User: How does a nanobody grip a surface where lysines and other polar side chains sit beside hydrophobic patches? The target is a phage-related protein from Pseudomonadota.

Target sequence: MKKISAHFFKTDSGNQPVKEWLLMLGDPDKKIIGQDIKSIEFGWPRDYQPPTLVKNLHGKVNEVRSNISDGRIARVLFAVIDQKMVLLHGFVKKSQKTPKADLDLAKSRLRDYERG

Starting nanobody: QVQLVESGGGLVQAGGSLRLSCAASGRISDNYMMGWFRQAPGKERDIVAAIDLSRNIPYYADSVKGRFTISRDNAKNTVYLQMNSLKPEDTAVYYCNADDLSYPFDAGSESWGQGTQVTVSS

In silico complex, binder last:
Amino acid sequence: MKKISAHFFKTDSGNQPVKEWLLMLGDPDKKIIGQDIKSIEFGWPRDYQPPTLVKNLHGKVNEVRSNISDGRIARVLFAVIDQKMVLLHGFVKKSQKTPKADLDLAKSRLRDYERG
Amino acid sequence: QVQLVESGGGLVQAGGSLRLSCAASGRISDNYMMGWFRQAPGKERDIVAAIDLSRNIPYYADSVKGRFTISRDNAKNTVYLQMNSLKPEDTAVYYCNADDLSYPFDAGSESWGQGTQVTVSS
């Protein structure tokens, strides 16, 4: 068993929003994000590289930031629950600050995950 | 797609050393995470060590840090696990794993070896 293992959050209707978002990205960008998530799976909570790969945003909600093609930054919001890295929300923004709407969506999905 | 063959297991006295090898047949690019897992009887298969081939970054389970070293042969498709200061609790079947990071989160991206037995006697 890895230190933690990545899992896609699943909505009540059966959709997996982060998985669907990843499928819309090009292969080079998916590879970068996958490598960064693997670094977290094997290095959690302190040994992932680089040390700035993960930022805690609020409570249990963390953000992995991946430098993808064309100078963009992909962000995957996640929480660690029972040794699972639950992937809550993914998006691409050039802004350094995580938008409130994206953080609120991740928080809502975390609450849904913990109730189910 | 990738076939993995482990070697180097055996019986060793506590405090001794072994070096495991994992040879890959087929195409291994720098897009792989390669590593070692172990399974003792009645237990789950647990991480021992892994290496991100593109970044050359190793990862270790806490129980083996400082005793085990994972490395790669630059000229060959081979990953090594140097196991020093072996303890009886290191007794397990050791499995090589390779994960193609070009297909993240795809269950078909992983390849496993057949396993090699390591037995550490007191």

Model: It has to cover nonpolar surface while giving nearby charges suitable partners. The starting binder's CDR loops meet a helical stretch containing target K31, Q35, K38 and F42, while its framework lies against the target's N terminus. All structures and binding effects here are predictions from computer models, not measurements. Numbering is sequential along each chain and follows no antibody scheme.

User: Call the best design so far the reference. What does the binder trial N31D/M34V/L101F do?

Model: N31 in CDR1 hydrogen-bonds to target K31, M34 has no steady contact, and L101 in CDR3 rests against target Q35 and K38. The variant is predicted to bind more tightly and becomes the reference. D31 forms a salt bridge with target K31, F101 also reaches that lysine, and binder D99 gains packing against target K38. Charge pairing and a broader side chain probably help, though their contributions cannot be separated.

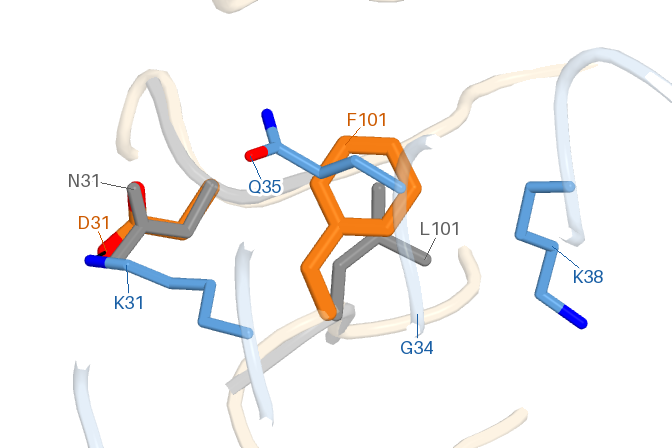
L101F and N31D near target K31, Q35 and K38, with old side chains gray, new ones orange and target residues blue. Throughout, dashed lines are the polar contacts of just the one model drawn; the discussion ignores those that don't recur across predictions.

User: What about S54L/E110S?

Model: S54 in CDR2 hydrogen-bonds to target Q35, and E110 in CDR3 grazes target K2. Predicted affinity decreases sharply, so both mutations are dropped. The variant has no reliable binding pose from which to read contacts. Leucine may crowd a polar spot, but E110S could also matter.

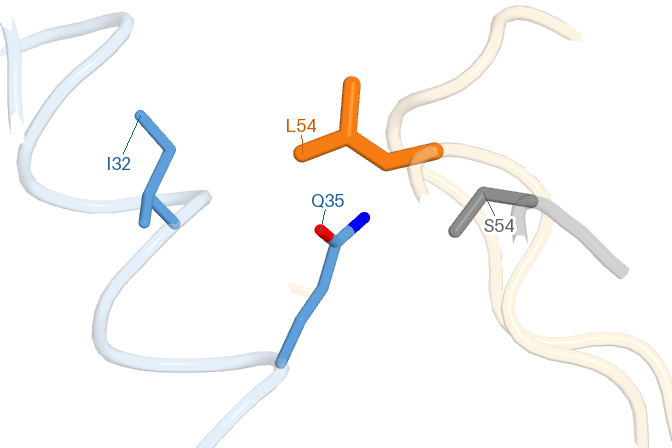
S54L beside target I32 and Q35.

User: And D31R/R55K/Y59R?

Model: D31 pairs with target K31. In CDR2, R55 pairs with target D36, while Y59 hydrogen-bonds to target S39 and covers F42 and G43. The modelled interaction gets much weaker, and the reference stays. The new pose is uncertain, but arginine at 31 would face a like charge, and arginine at 59 gives up an aromatic ring.

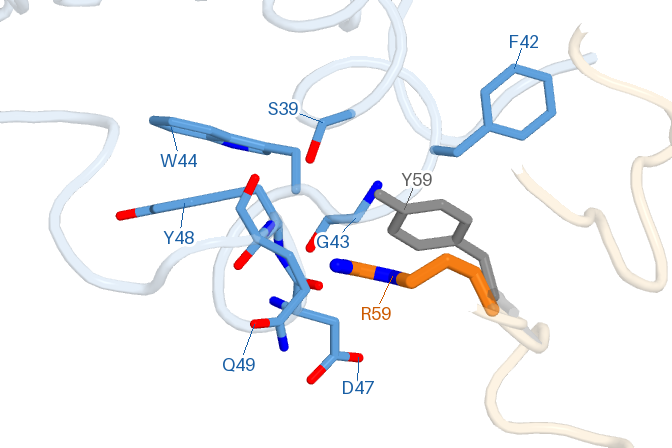
Y59R laid onto the reference pose, near target S39, F42 and G43.

User: How does D30S/S54G fare?

Model: D30 in CDR1 has no lasting target contact, and S54 has its hydrogen bond to target Q35. Predicted affinity increases, and both mutations carry forward. G54 only brushes that glutamine, but binder D52 now nestles against it. Glycine may let CDR2 settle closer, although the contacts say nothing about what D30S contributes.

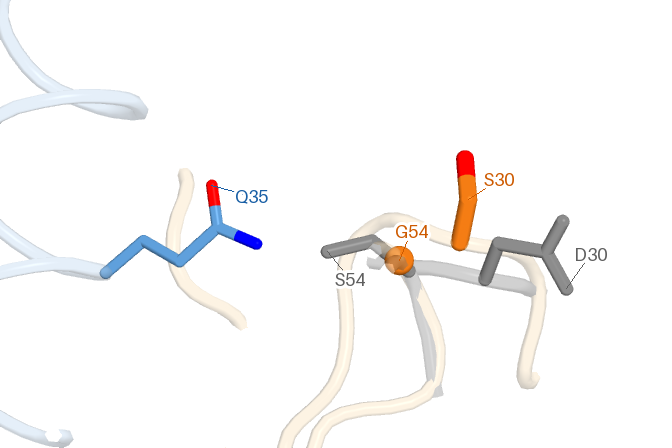
S54G and D30S, shown with target Q35.

User: What happens with M33L/F101H?

Model: M33 in CDR1 lies against target K38 and F42, and F101 against target K31, Q35 and K38. This pair is expected to reduce affinity greatly and is not kept. No dependable pose emerges. Branched leucine may fit less well than flexible methionine, or histidine may be too polar to cover the lysines' carbon chains.

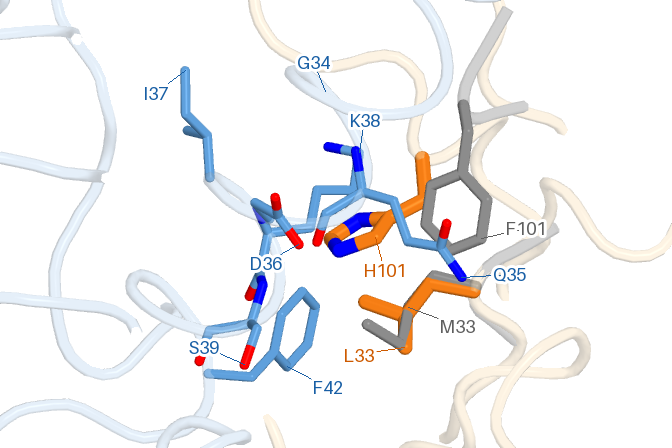
F101H and M33L laid onto the reference pose, near target Q35, K38 and F42.

User: And D52L/F105M?

Model: D52 in CDR2 hydrogen-bonds to target Q35, while F105 in CDR3 sits among target A6, F8, L22, I37 and L87. The variant is predicted to bind far more weakly and is set aside. Its placement is unclear, but leucine cannot make that hydrogen bond, and methionine may fill the hydrophobic patch less well than a ring.

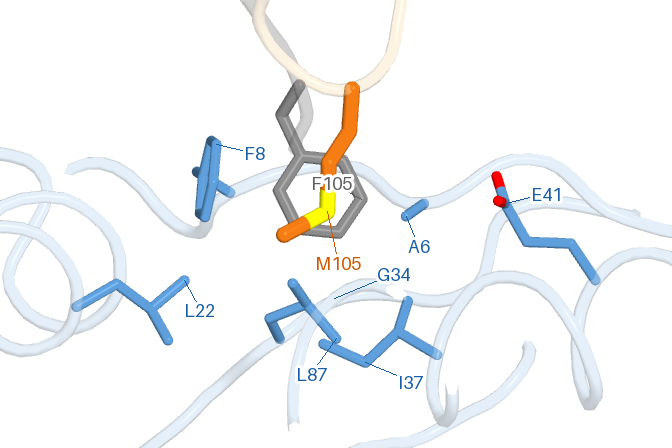
F105M among target F8, L22, I37 and L87.

User: What does G54Y/F101S/F105V do?

Model: G54 skims target Q35, F101 spans target K31 to K38, and F105 occupies the hydrophobic patch. Predicted affinity decreases steeply, leaving the reference unchanged. There is no trustworthy pose; shrinking both CDR3 rings probably sacrifices buried surface, and tyrosine may crowd CDR2.

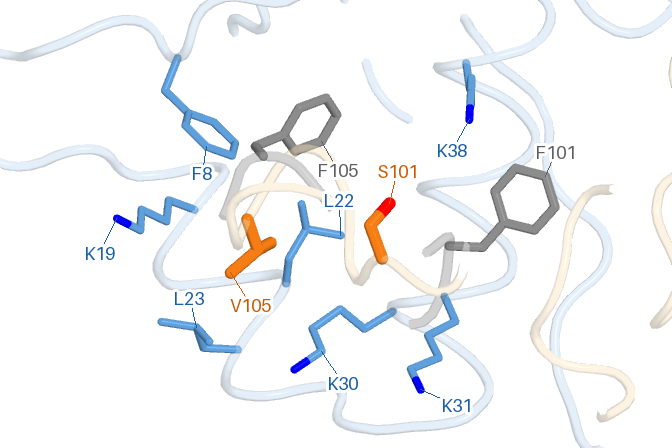
F105V and F101S with target F8, L22, K31 and K38.

User: How about D52N/I57T/F101L?

Model: D52 bonds to target Q35, I57 in CDR2 touches target Q49, and F101 covers target K31, Q35 and K38. The modelled interaction gets far weaker, so none is retained. The geometry is unresolved. Losing a charge and trimming two nonpolar side chains may add up, even though each mutation looks mild.

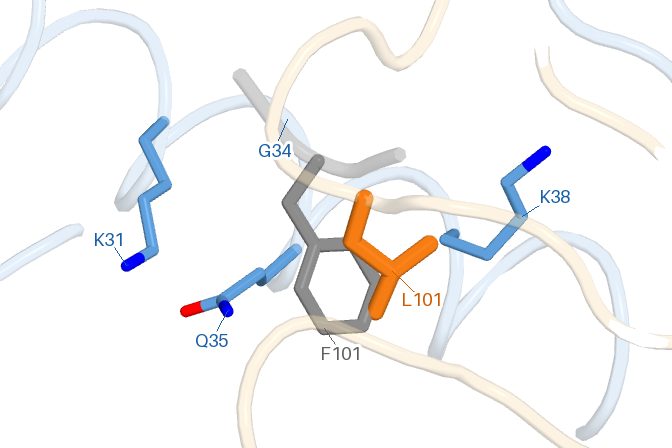
F101L beside target K31, G34, Q35 and K38.

User: What comes of D99I/P104Q?

Model: Both sit in CDR3, where D99 forms a salt bridge with target K38 and P104 rests on target G34. The trial is expected to reduce affinity substantially, and the reference holds. New contacts cannot be assigned. Isoleucine would deprive the lysine of its counter-charge, while replacing proline could loosen the loop.

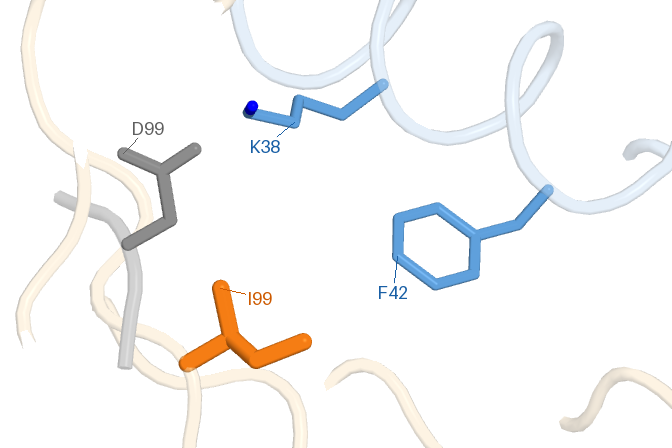
D99I near target K38 and F42.

User: And D52H/F105W?

Model: D52 engages target Q35, and F105 contacts the patch around target F8 and I37. The variant is predicted to bind much more weakly and is discarded. It finds no convincing pose. Both replacements are larger, so either may exceed the available room, even though tryptophan remains aromatic.

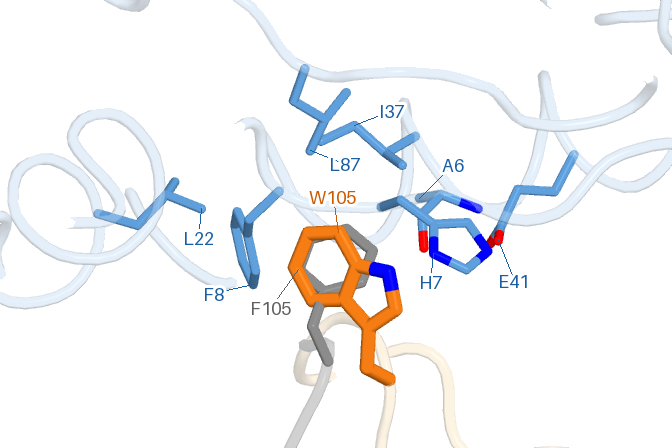
F105W among target F8, L22, I37 and L87.

User: What about R55K/D99G?

Model: R55 lies along target Q35 and pairs with target D36, while D99 pairs with target K38. Predicted affinity decreases greatly, and neither mutation stays. The arrangement is uncertain, but glycine removes one salt bridge partner, and lysine may not reproduce arginine's reach at the other.

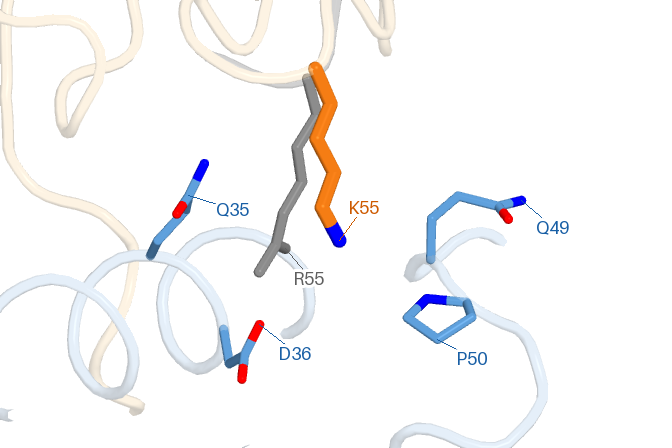
R55K laid onto the reference pose, near target Q35, D36 and Q49.

User: How does Y59N/F101N compare?

Model: Y59 covers target S39, F42 and G43, and F101 covers target K31, Q35 and K38. The modelled interaction gets much weaker, so the reference stands. No clear pose is available. Asparagine can hydrogen-bond, but probably cannot replace the broad surface of either ring.

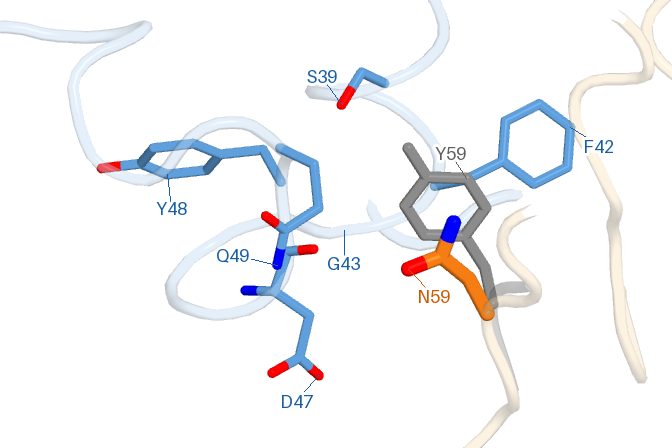
Y59N laid onto the reference pose, near target S39, F42 and G43.

User: And D52Y/R55H?

Model: Both original residues touch target Q35, and R55 also bridges to target D36. These mutations are expected to reduce affinity markedly and are left behind. With the pose in doubt, a plausible reading is that tyrosine crowds the glutamine or that shorter, mostly neutral histidine loses the salt bridge.

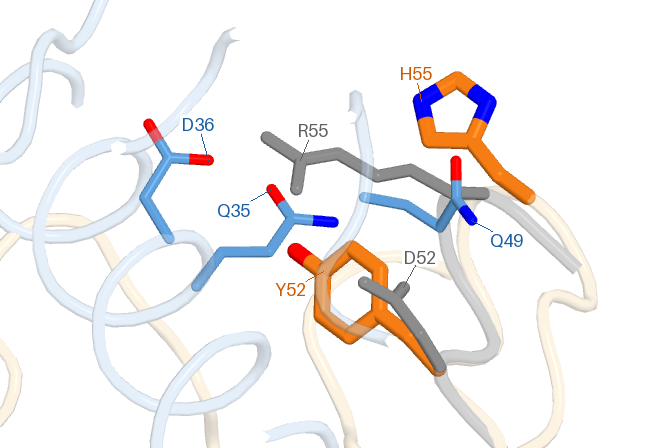
R55H and D52Y laid onto the reference pose, near target Q35, D36 and Q49.

User: What does D31E/G54F do?

Model: D31 pairs with target K31, and G54 sits at the edge of target Q35. The variant is predicted to bind far more weakly and is not adopted. Its contacts are unreliable. Glutamate keeps the charge, so suspicion falls on bulk at 54, as with leucine and tyrosine, though the longer acid could also fit poorly.

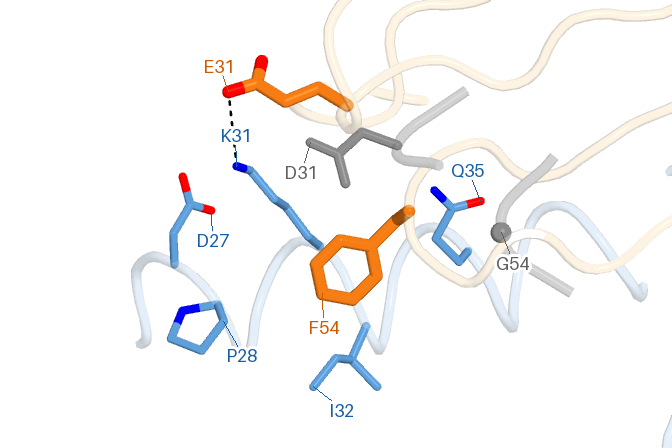
D31E and G54F with target K31, I32 and Q35.

User: What happens with S102M/P104Q?

Model: S102 in CDR3 makes only glancing contact with target K30 and K31, and P104 rests on target G34. The modelled interaction gets stronger, making this the reference. M102 lies against target D27, K30 and K31. Q104 hydrogen-bonds to the backbone of target G34 and touches target K38, while F105 loses contact with target A6. The extra coverage and hydrogen bond probably outweigh that loss. This also points to D99I as the likelier problem in D99I/P104Q.

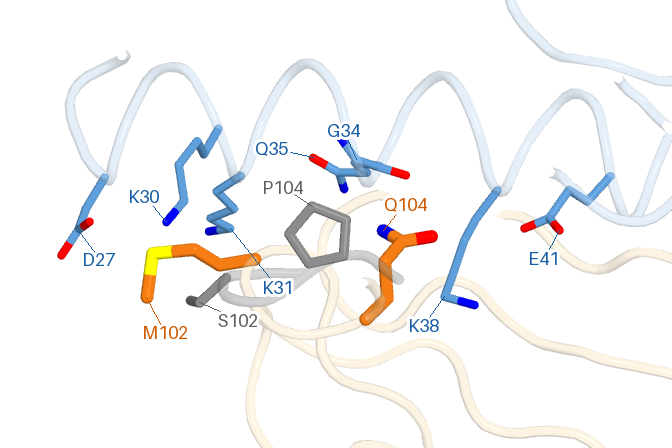
P104Q and S102M with target D27, K30, K31, G34 and K38.

User: How about D52T/F101L?

Model: D52 hydrogen-bonds to target Q35, and F101 now touches target K31, G34, Q35 and K38. Predicted affinity decreases sharply, so both are dropped. The pose is undetermined; threonine may miss the glutamine, and leucine may cover less of the helix.

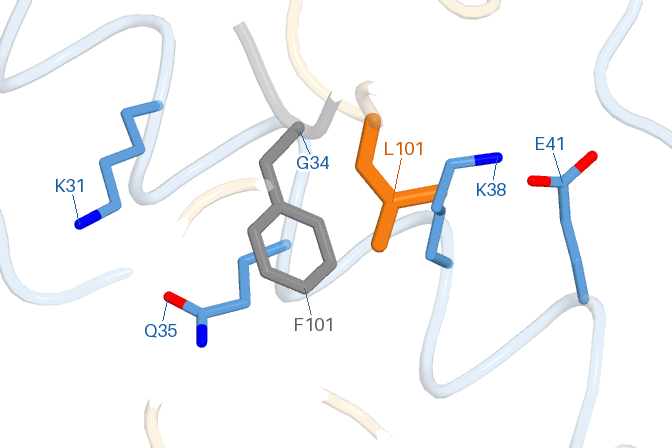
F101L laid onto the reference pose, near target K31, G34, Q35 and K38.

User: And G54S/R55W/Y59N?

Model: G54 brushes target Q35, R55 pairs with target D36, and Y59 bonds to target S39 beside F42. The trial is expected to reduce affinity greatly, and the reference remains. No credible pose results. The starting design accommodates serine at 54, so losing the arginine's charge or the tyrosine's ring seems the larger cost.

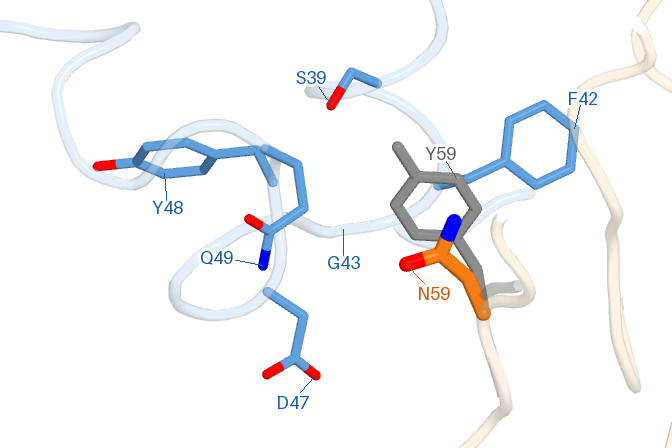
Y59N laid onto the reference pose, with target S39, F42, G43 and Q49.

User: What about Y59S/F101L?

Model: Y59 contacts target S39, F42 and G43, while F101 lies between target K31 and K38. The variant is predicted to bind much more weakly and is not carried forward. Its position on the target is uncertain, but removing both rings probably leaves too little contact along the helix.

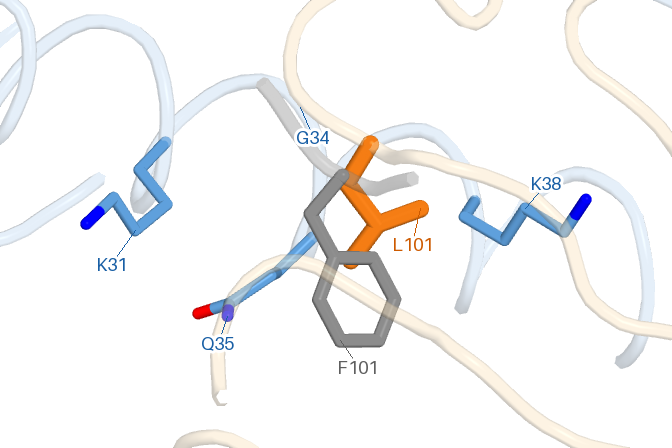
F101L near target K31, G34, Q35 and K38.

User: Which design comes out best overall?

Model: The one carrying D30S/N31D/M34V/S54G/L101F/S102M/P104Q. It is predicted to bind far more tightly than the start, and its interface is modelled with confidence.

Final nanobody: QVQLVESGGGLVQAGGSLRLSCAASGRISSDYMVGWFRQAPGKERDIVAAIDLGRNIPYYADSVKGRFTISRDNAKNTVYLQMNSLKPEDTAVYYCNADDFMYQFDAGSESWGQGTQVTVSS

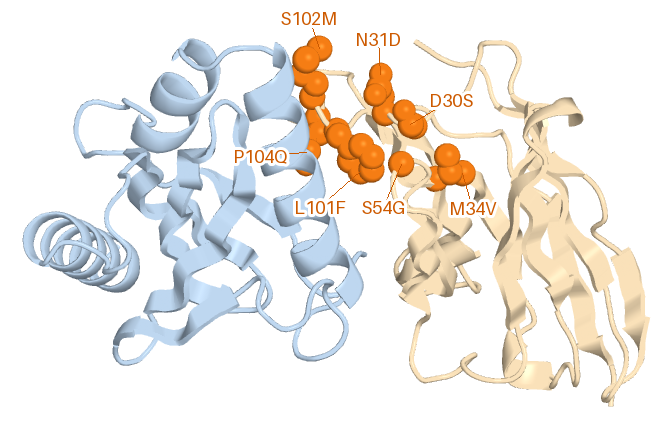
The whole final complex, with the target pale blue, the binder pale orange and side chains that differ from the start as orange spheres.

User: What does this target want from a binder?

Model: The predictions favor matched charges along the helix: aspartates at binder 31 and 99 for target K31 and K38, and arginine at 55 for target D36. They also favor hydrogen-bond partners, with binder D52 meeting target Q35 and binder Q104 meeting the backbone of target G34.

Around these they favor broad nonpolar contact. Binder Y59 and M33 cover target F42, binder F101 and M102 lie along the target's lysines, and binder F105 fills the patch of target F8, L22 and I37. The framework contributes too, with binder R45 and I47 making backbone hydrogen bonds to target M1, though no trial varies them.

The predictions argue against bulk at binder 54, removing or reversing the paired charges, replacing D52, and exchanging the rings at 59, 101 and 105. Every trial combines mutations, so these preferences are inferences, best supported where different replacements at one position point the same way.